Student: The target is a cupredoxin domain-containing protein from a Thermoleophilaceae bacterium.

Target sequence: MPAKRTLATTLALLVLAASGCGGDDEESGAGSAATGSQSAGGGSAEAKGAVGIKDFKFAPEAVKVKAGGTVTFANADGAKHNAQTDTDADGAFDTGDLQKGDSKAVSFDEPGTYAYYCVYHRFMTGTVEVSE

Starting nanobody, numbered sequentially: QVQLQESGGGLVQAGGSLRLSCAASGSPVSEYDVGWYRQAPGKLRELVAAITSEGITVYADSVKGRFTISRDNAKNTVYLQMNSLKAEDTAVYYCNANEPGIPNSPQYWGQGTQVTVSS

This is the structural model for those sequences.
Amino acid sequence: MPAKRTLATTLALLVLAASGCGGDDEESGAGSAATGSQSAGGGSAEAKGAVGIKDFKFAPEAVKVKAGGTVTFANADGAKHNAQTDTDADGAFDTGDLQKGDSKAVSFDEPGTYAYYCVYHRFMTGTVEVSE
Amino acid sequence: QVQLQESGGGLVQAGGSLRLSCAASGSPVSEYDVGWYRQAPGKLRELVAAITSEGITVYADSVKGRFTISRDNAKNTVYLQMNSLKAEDTAVYYCNANEPGIPNSPQYWGQGTQVTVSS
């Protein structure tokens, strides 16, 4: 859900599909529909994070989420990429191949720092920092 | 198989400049993605800059605007021009190459060259 920011994705459809959602009596236009979670008061980590892949870089290089949260990796490069940890790392993950325009959400249940890289371009690295 | 040899390190005063060289042999350097990494004592090795086989350059935020990576195919060498050096740039600098677009391709490392920036 990172990209509420342009979650146009799901939405693509769905933005319009506000009507297609079929929610009867639903106020789909409530911008603050979801009570903004700005009140958390303390932690800087979010329940959802996003990493963009462009120009052979992961951005942000370090993303923070809370345990139980998700991070979505989205590839805007024409080159194929992925994001994965070493296979023997605790909490190992692999987005699988991401072609231009593909995205993949990864869930993180345990606190920790997860260093990852693109297997096709080993200089491309990043971290997911998961807090309690 | 490519072999890499770094040179150009040394002692320099803060604000000064150095140019590191990564001379390749055994294969054309243009066939590889080449990166400069650095490691300071007690810290993890980190990417400083990279140049892809197609010539796209990438920089760590901490060096952007001060460092420039370039490649001279005729000399089979990748350079790292380091300007406006700071004490925090002190580290061993390593050159690395890997074949682009091949998953988990072998990485080739040089032996490193020490850069020490005095304040």

Tutor: All structures and binding effects here are computed estimates, with no experimental test behind them.

Student: What does D33Y/V58L do to the nanobody in the first round?

Tutor: It is predicted to impair binding severely. Originally, D33 in CDR1 lies against target F123, and V58 in CDR2 against target K57. Both replacements are bulkier, so crowding is plausible, but the variant has no reliable pose to inspect. The starting design remains the current lead.

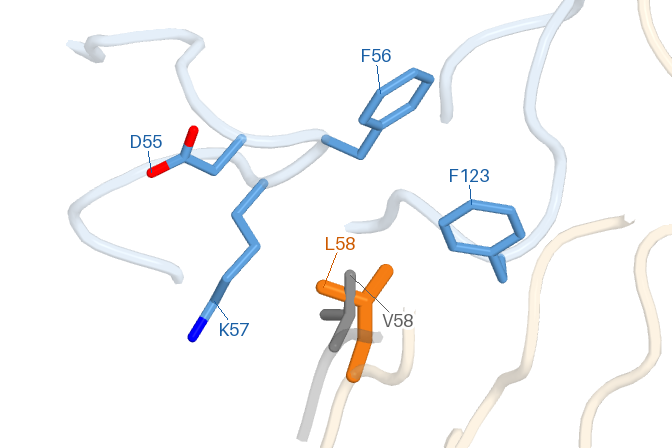
V58L near target F56, K57 and F123, with the old side chain gray, the new one orange and target residues blue. The close-ups each come from a single predicted structure, whose polar contacts are dashed; a bond that most other predictions lack is treated as absent in the text.

Student: What about A50Y/T52I/P103F?

Tutor: That scores below the current lead. In CDR2, Y50 and I52 keep their predecessors' contact with target F123, and I52 also reaches target F56. In CDR3, P103 rested on target V119 and Y120, whereas F103 meets only V119. The backbone hydrogen bond from binder G101 to Y120 also disappears, so poorer CDR3 seating may offset the added packing.

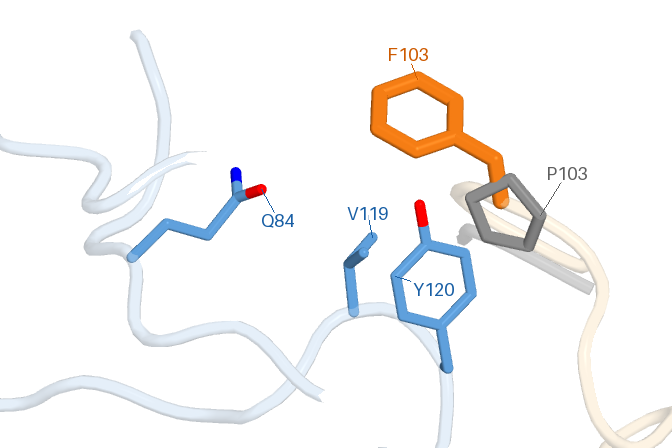
P103F beside target V119 and Y120.

Student: And T52L/I56M/G101F?

Tutor: The modelled interaction gets weaker. In CDR2, L52 adds target F56 to its F123 contact, while M56 stays on F56. F101 gives up glycine's backbone bond to target Y120 without finding a stable partner, and binder D33 leaves F123. The added hydrophobic bulk apparently fails to compensate.

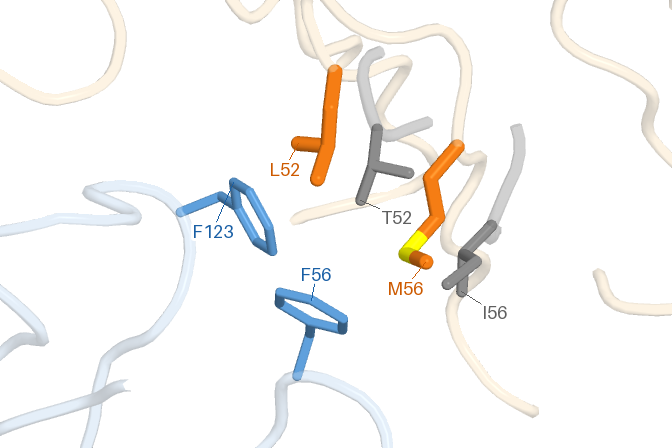
T52L/I56M with target F56 and F123.

Student: How does I102F/N104F fare in CDR3?

Tutor: Predicted affinity is essentially unchanged, and the current lead stays. Position 102 only grazes the target either way. F104 trades asparagine's backbone bond to target V119 for glancing contacts with Q84, Y117 and V119. Binder V58 gains target F123, possibly offsetting that loss and the loss of G101's bond.

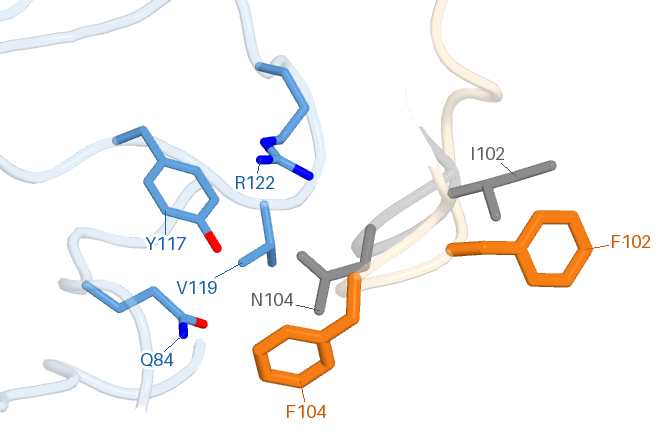
I102F/N104F near target Q84, Y117 and V119.

Student: What happens with D33E/E99D/P103L?

Tutor: Predicted affinity is lower. The longer E33 keeps target F123, reaches H121 and hydrogen-bonds to the R122 backbone. However, the pose shifts: binder D99 loses a faint contact with target Y120, and L103 merely brushes V119 where proline packed against both. The new reach may come at CDR3's expense.

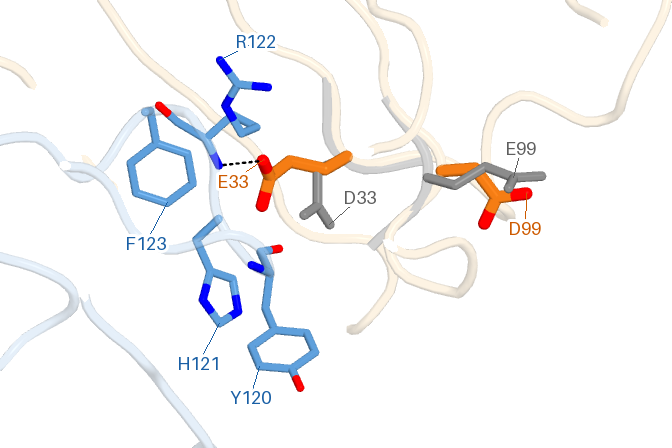
D33E/E99D near target Y120, H121, R122 and F123, with the old binder overlaid on the new pose.

Student: And I56N/E99D?

Tutor: The modelled interaction gets much stronger, making this the current lead. N56 sits against target F56 as isoleucine did, and D99, like glutamate, only skims target Y120. The contact changes lie elsewhere. Binder V58 gains target F123, and although G101's bond is lost, binder N98 bonds to the Y120 backbone and the S105 backbone bonds to target R122. Better CDR3 hydrogen bonding may explain the gain, but neither substitution is tested alone.

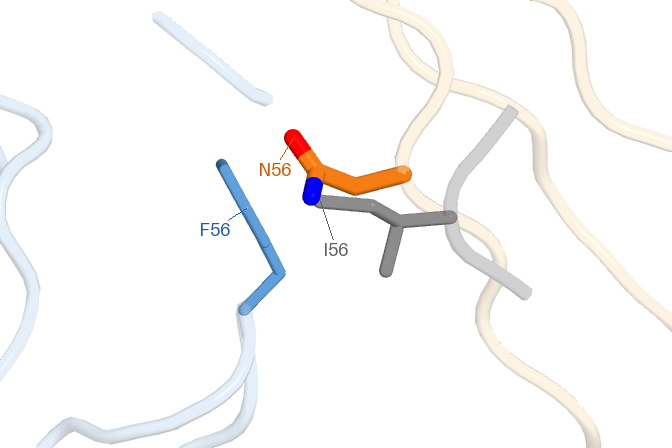
I56N beside target F56.

Student: With those carried forward, what does E54T/G101S/Q107L do?

Tutor: It is predicted to improve binding and becomes the current lead. Positions 54 in CDR2 and 101 in CDR3 have no lasting target contact before or after. L107 in CDR3 lies against target R122, as glutamine did. Leucine could suit the hydrocarbon stretch of arginine, though the contacts do not explain the gain.

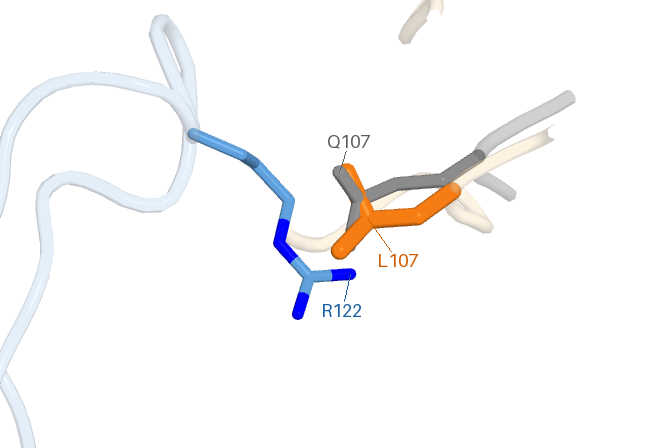
Q107L beside target R122.

Student: What about V58W/N98E/L107E on that design?

Tutor: It scores far below the current lead. E107 forms a salt bridge with target R122, and W58 adds target F56 to valine's K57 and F123 contacts. But E98 loses asparagine's bonds to the target backbone at Y120 and R122. The pose shifts, binder D33 and T52 leave F123, and binder Y59 loses its backbone bond to K57. The salt bridge seems unable to repay all that.

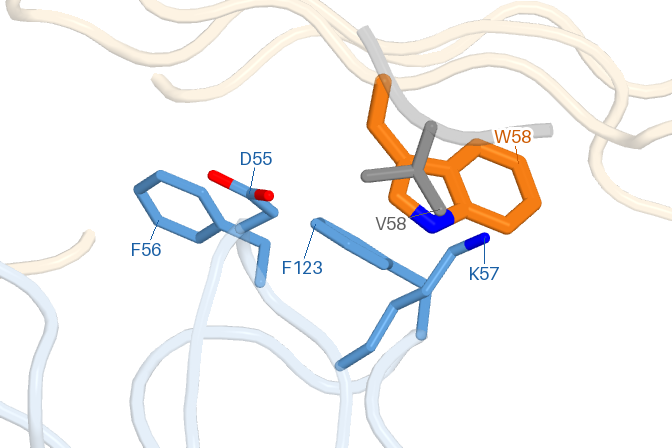
V58W near target F56, K57 and F123.

Student: How about D33Q/P103V/N104Y?

Tutor: Predicted affinity is much lower. Q33 keeps target F123, adds H121 and bonds to the Y120 backbone. Meanwhile, V103 loses proline's contact with Y120. Binder N104 had hydrogen-bonded to target Y117 and the V119 backbone, whereas Y104 rests on target T87 instead. Losing these CDR3 anchors may be the cost.

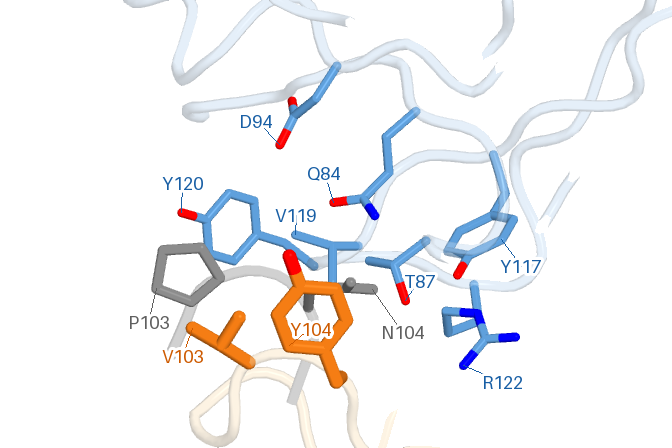
P103V/N104Y near target T87, Y117, V119 and Y120.

Student: And N56W/N98Y/P106Y?

Tutor: The modelled interaction gets far weaker. W56 extends from target F56 to D55. Y98 touches target H121 and keeps the R122 backbone bond, but loses the one to Y120. In CDR3, Y106 drops proline's slight contact with R122. The pose moves, suggesting these rings do not fit the earlier arrangement.

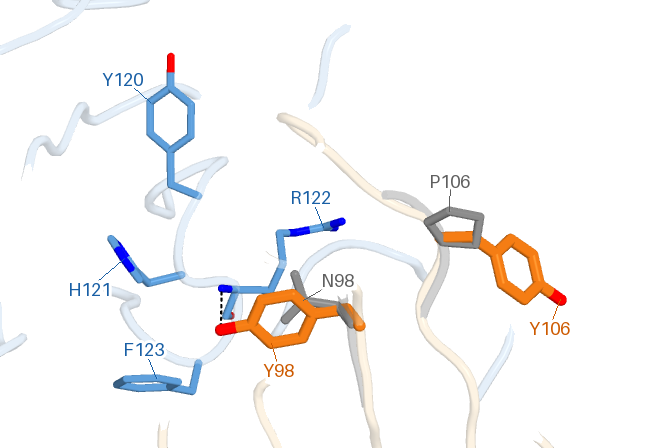
N98Y/P106Y near target Y120, H121 and R122, with the old binder overlaid on the new pose.

Student: What comes of D33Y/T52S/L107F?

Tutor: This is predicted to impair binding greatly. Y33 spreads from target F123 onto F56 and H121, while binder positions 52 and 58 both lose F123. F107 stays against target R122. Tyrosine may disturb the smaller side chains around F123, although serine's missing methyl could also matter.

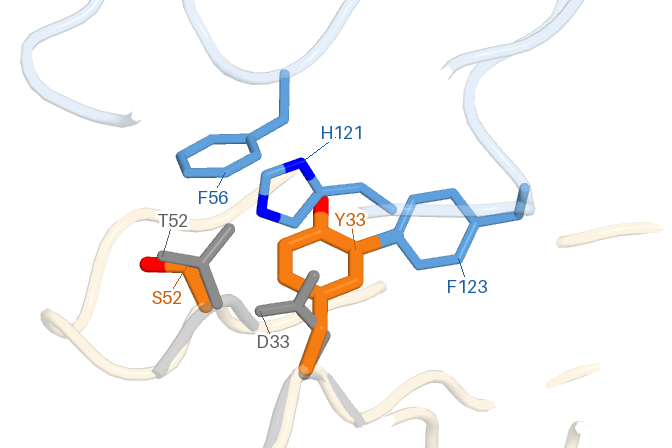
D33Y/T52S near target F56, H121 and F123, with the old binder overlaid on the new pose.

Student: And D33Y/P106V?

Tutor: It scores far below the current lead. Y33 adds target H121 to F123, and V106 loses a marginal contact with target R122. These contacts explain little. Tyrosine may fit poorly, or CDR3 may depend on proline's rigidity.

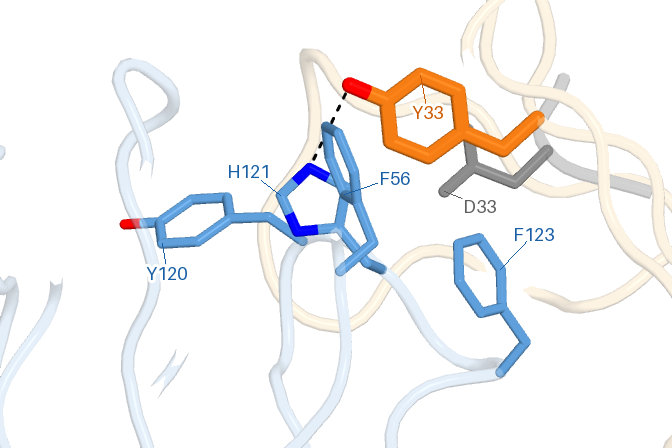
D33Y near target H121 and F123.

Student: What does N98W/P106I do?

Tutor: Predicted affinity is sharply lower. W98 touches target H121, R122 and F123 and keeps the Y120 backbone bond, but loses the one to R122. Binder D33 leaves F123, perhaps displaced by the indole. I106 has no stable target contact, and removing proline again complicates the interpretation.

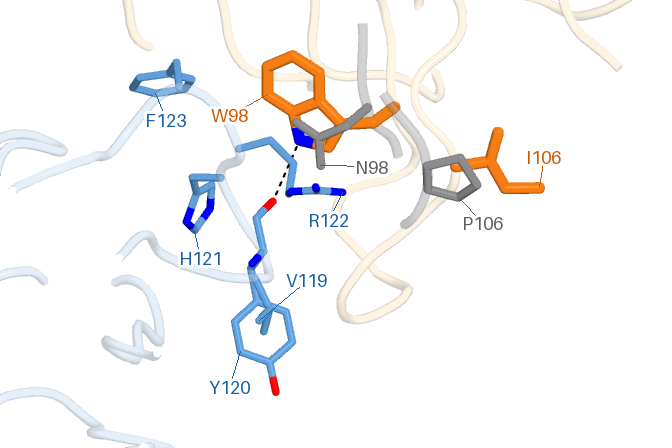
N98W/P106I near target Y120, H121, R122 and F123.

Student: How does A50M/N98Q compare?

Tutor: The modelled interaction is much weaker. M50 keeps alanine's contact with target F123, but binder T52 loses its own. Q98 bonds to the target backbone at V119 and R122 instead of Y120 and R122. An extra methylene may misplace the amide, or methionine may crowd F123.

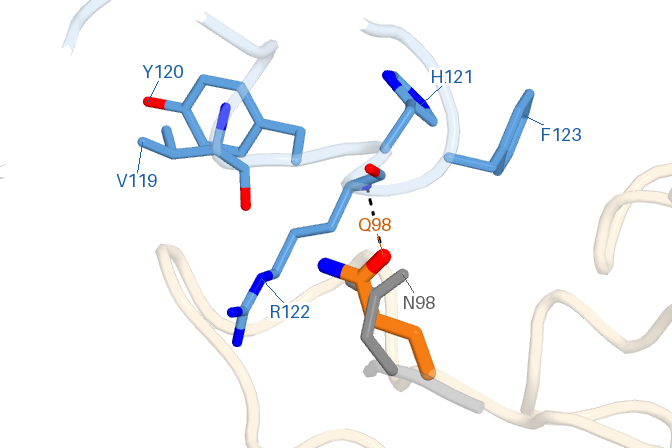
N98Q near target V119, Y120 and R122.

Student: And N98G/P100F/S105F, all in CDR3?

Tutor: The prediction is severely impaired binding, with no trustworthy pose. In the current lead, N98 and S105 hydrogen-bond to the target, and P100 brushes target Y120 and H121. Removing the amide and a proline while adding two rings could reshape the loop, but that is conjecture.

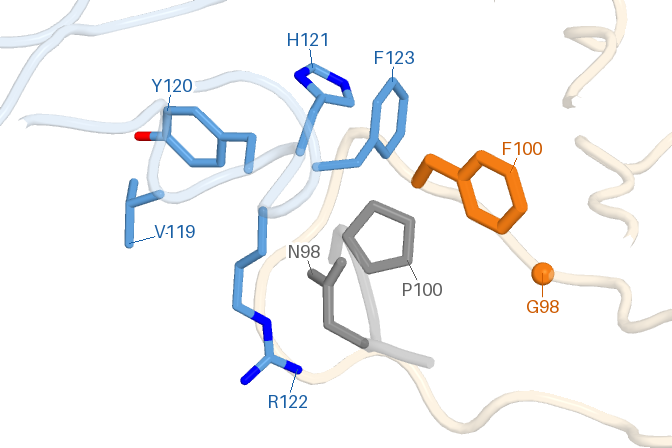
N98G/P100F near target Y120, H121 and R122.

Student: What about N98S/N104E/L107M?

Tutor: Predicted affinity is lower. S98 and M107 still touch target R122, but serine makes neither of asparagine's bonds to the target backbone. E104 retains the bonds to target Y117 and V119 while bringing negative charge near target D86. Lost bonds and repulsion could both contribute.

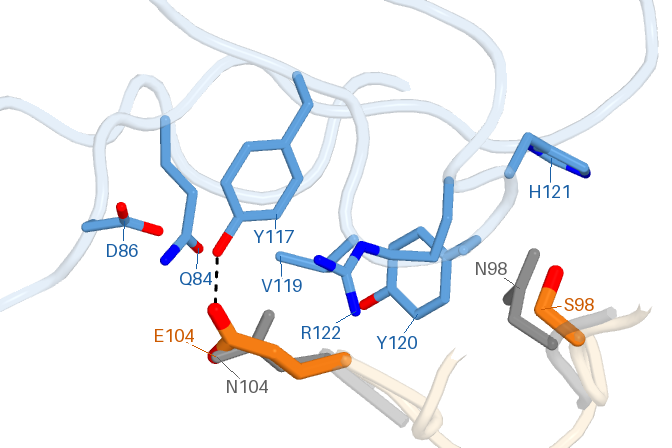
N98S/N104E near target D86, Y117, V119, Y120 and R122.

Student: Which design is best overall?

Tutor: The one carrying E54T/I56N/E99D/G101S/Q107L. It scores far above the start and has a confidently predicted interface.

Final sequence: QVQLQESGGGLVQAGGSLRLSCAASGSPVSEYDVGWYRQAPGKLRELVAAITSTGNTVYADSVKGRFTISRDNAKNTVYLQMNSLKAEDTAVYYCNANDPSIPNSPLYWGQGTQVTVSS

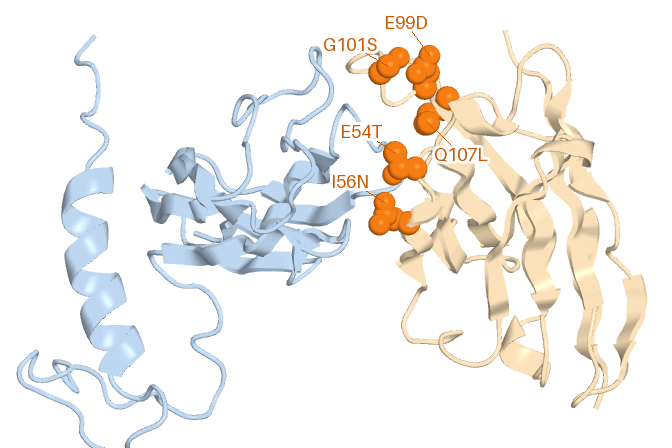
The final complex, with the target pale blue, the binder pale orange and side chains that differ from the start as orange spheres.

Student: What does this target want from a binder?

Tutor: The predictions favor compact side chains around target F123: binder D33, A50, T52 and V58, alongside framework L47. Binder T52 and N56 cover target F56, while V58 and the Y59 backbone hold target K57.

In CDR3, they favor short amides. N98 bonds to the target loop's backbone at Y120 and R122, and N104 to Y117 and V119, although a variant with phenylalanine at 104 scores level with the starting design. Binder P103 rests on Y120, while the S105 backbone and hydrophobic L107 engage R122.

The predictions argue against enlarging binder positions 33, 50 or 58, replacing N98 or the CDR3 prolines, and placing an acid near target D86. Since substitutions always come in groups, these preferences are inferred, but the pattern favors preserving the hydrogen bonds and close fit over adding bulk for extra contacts.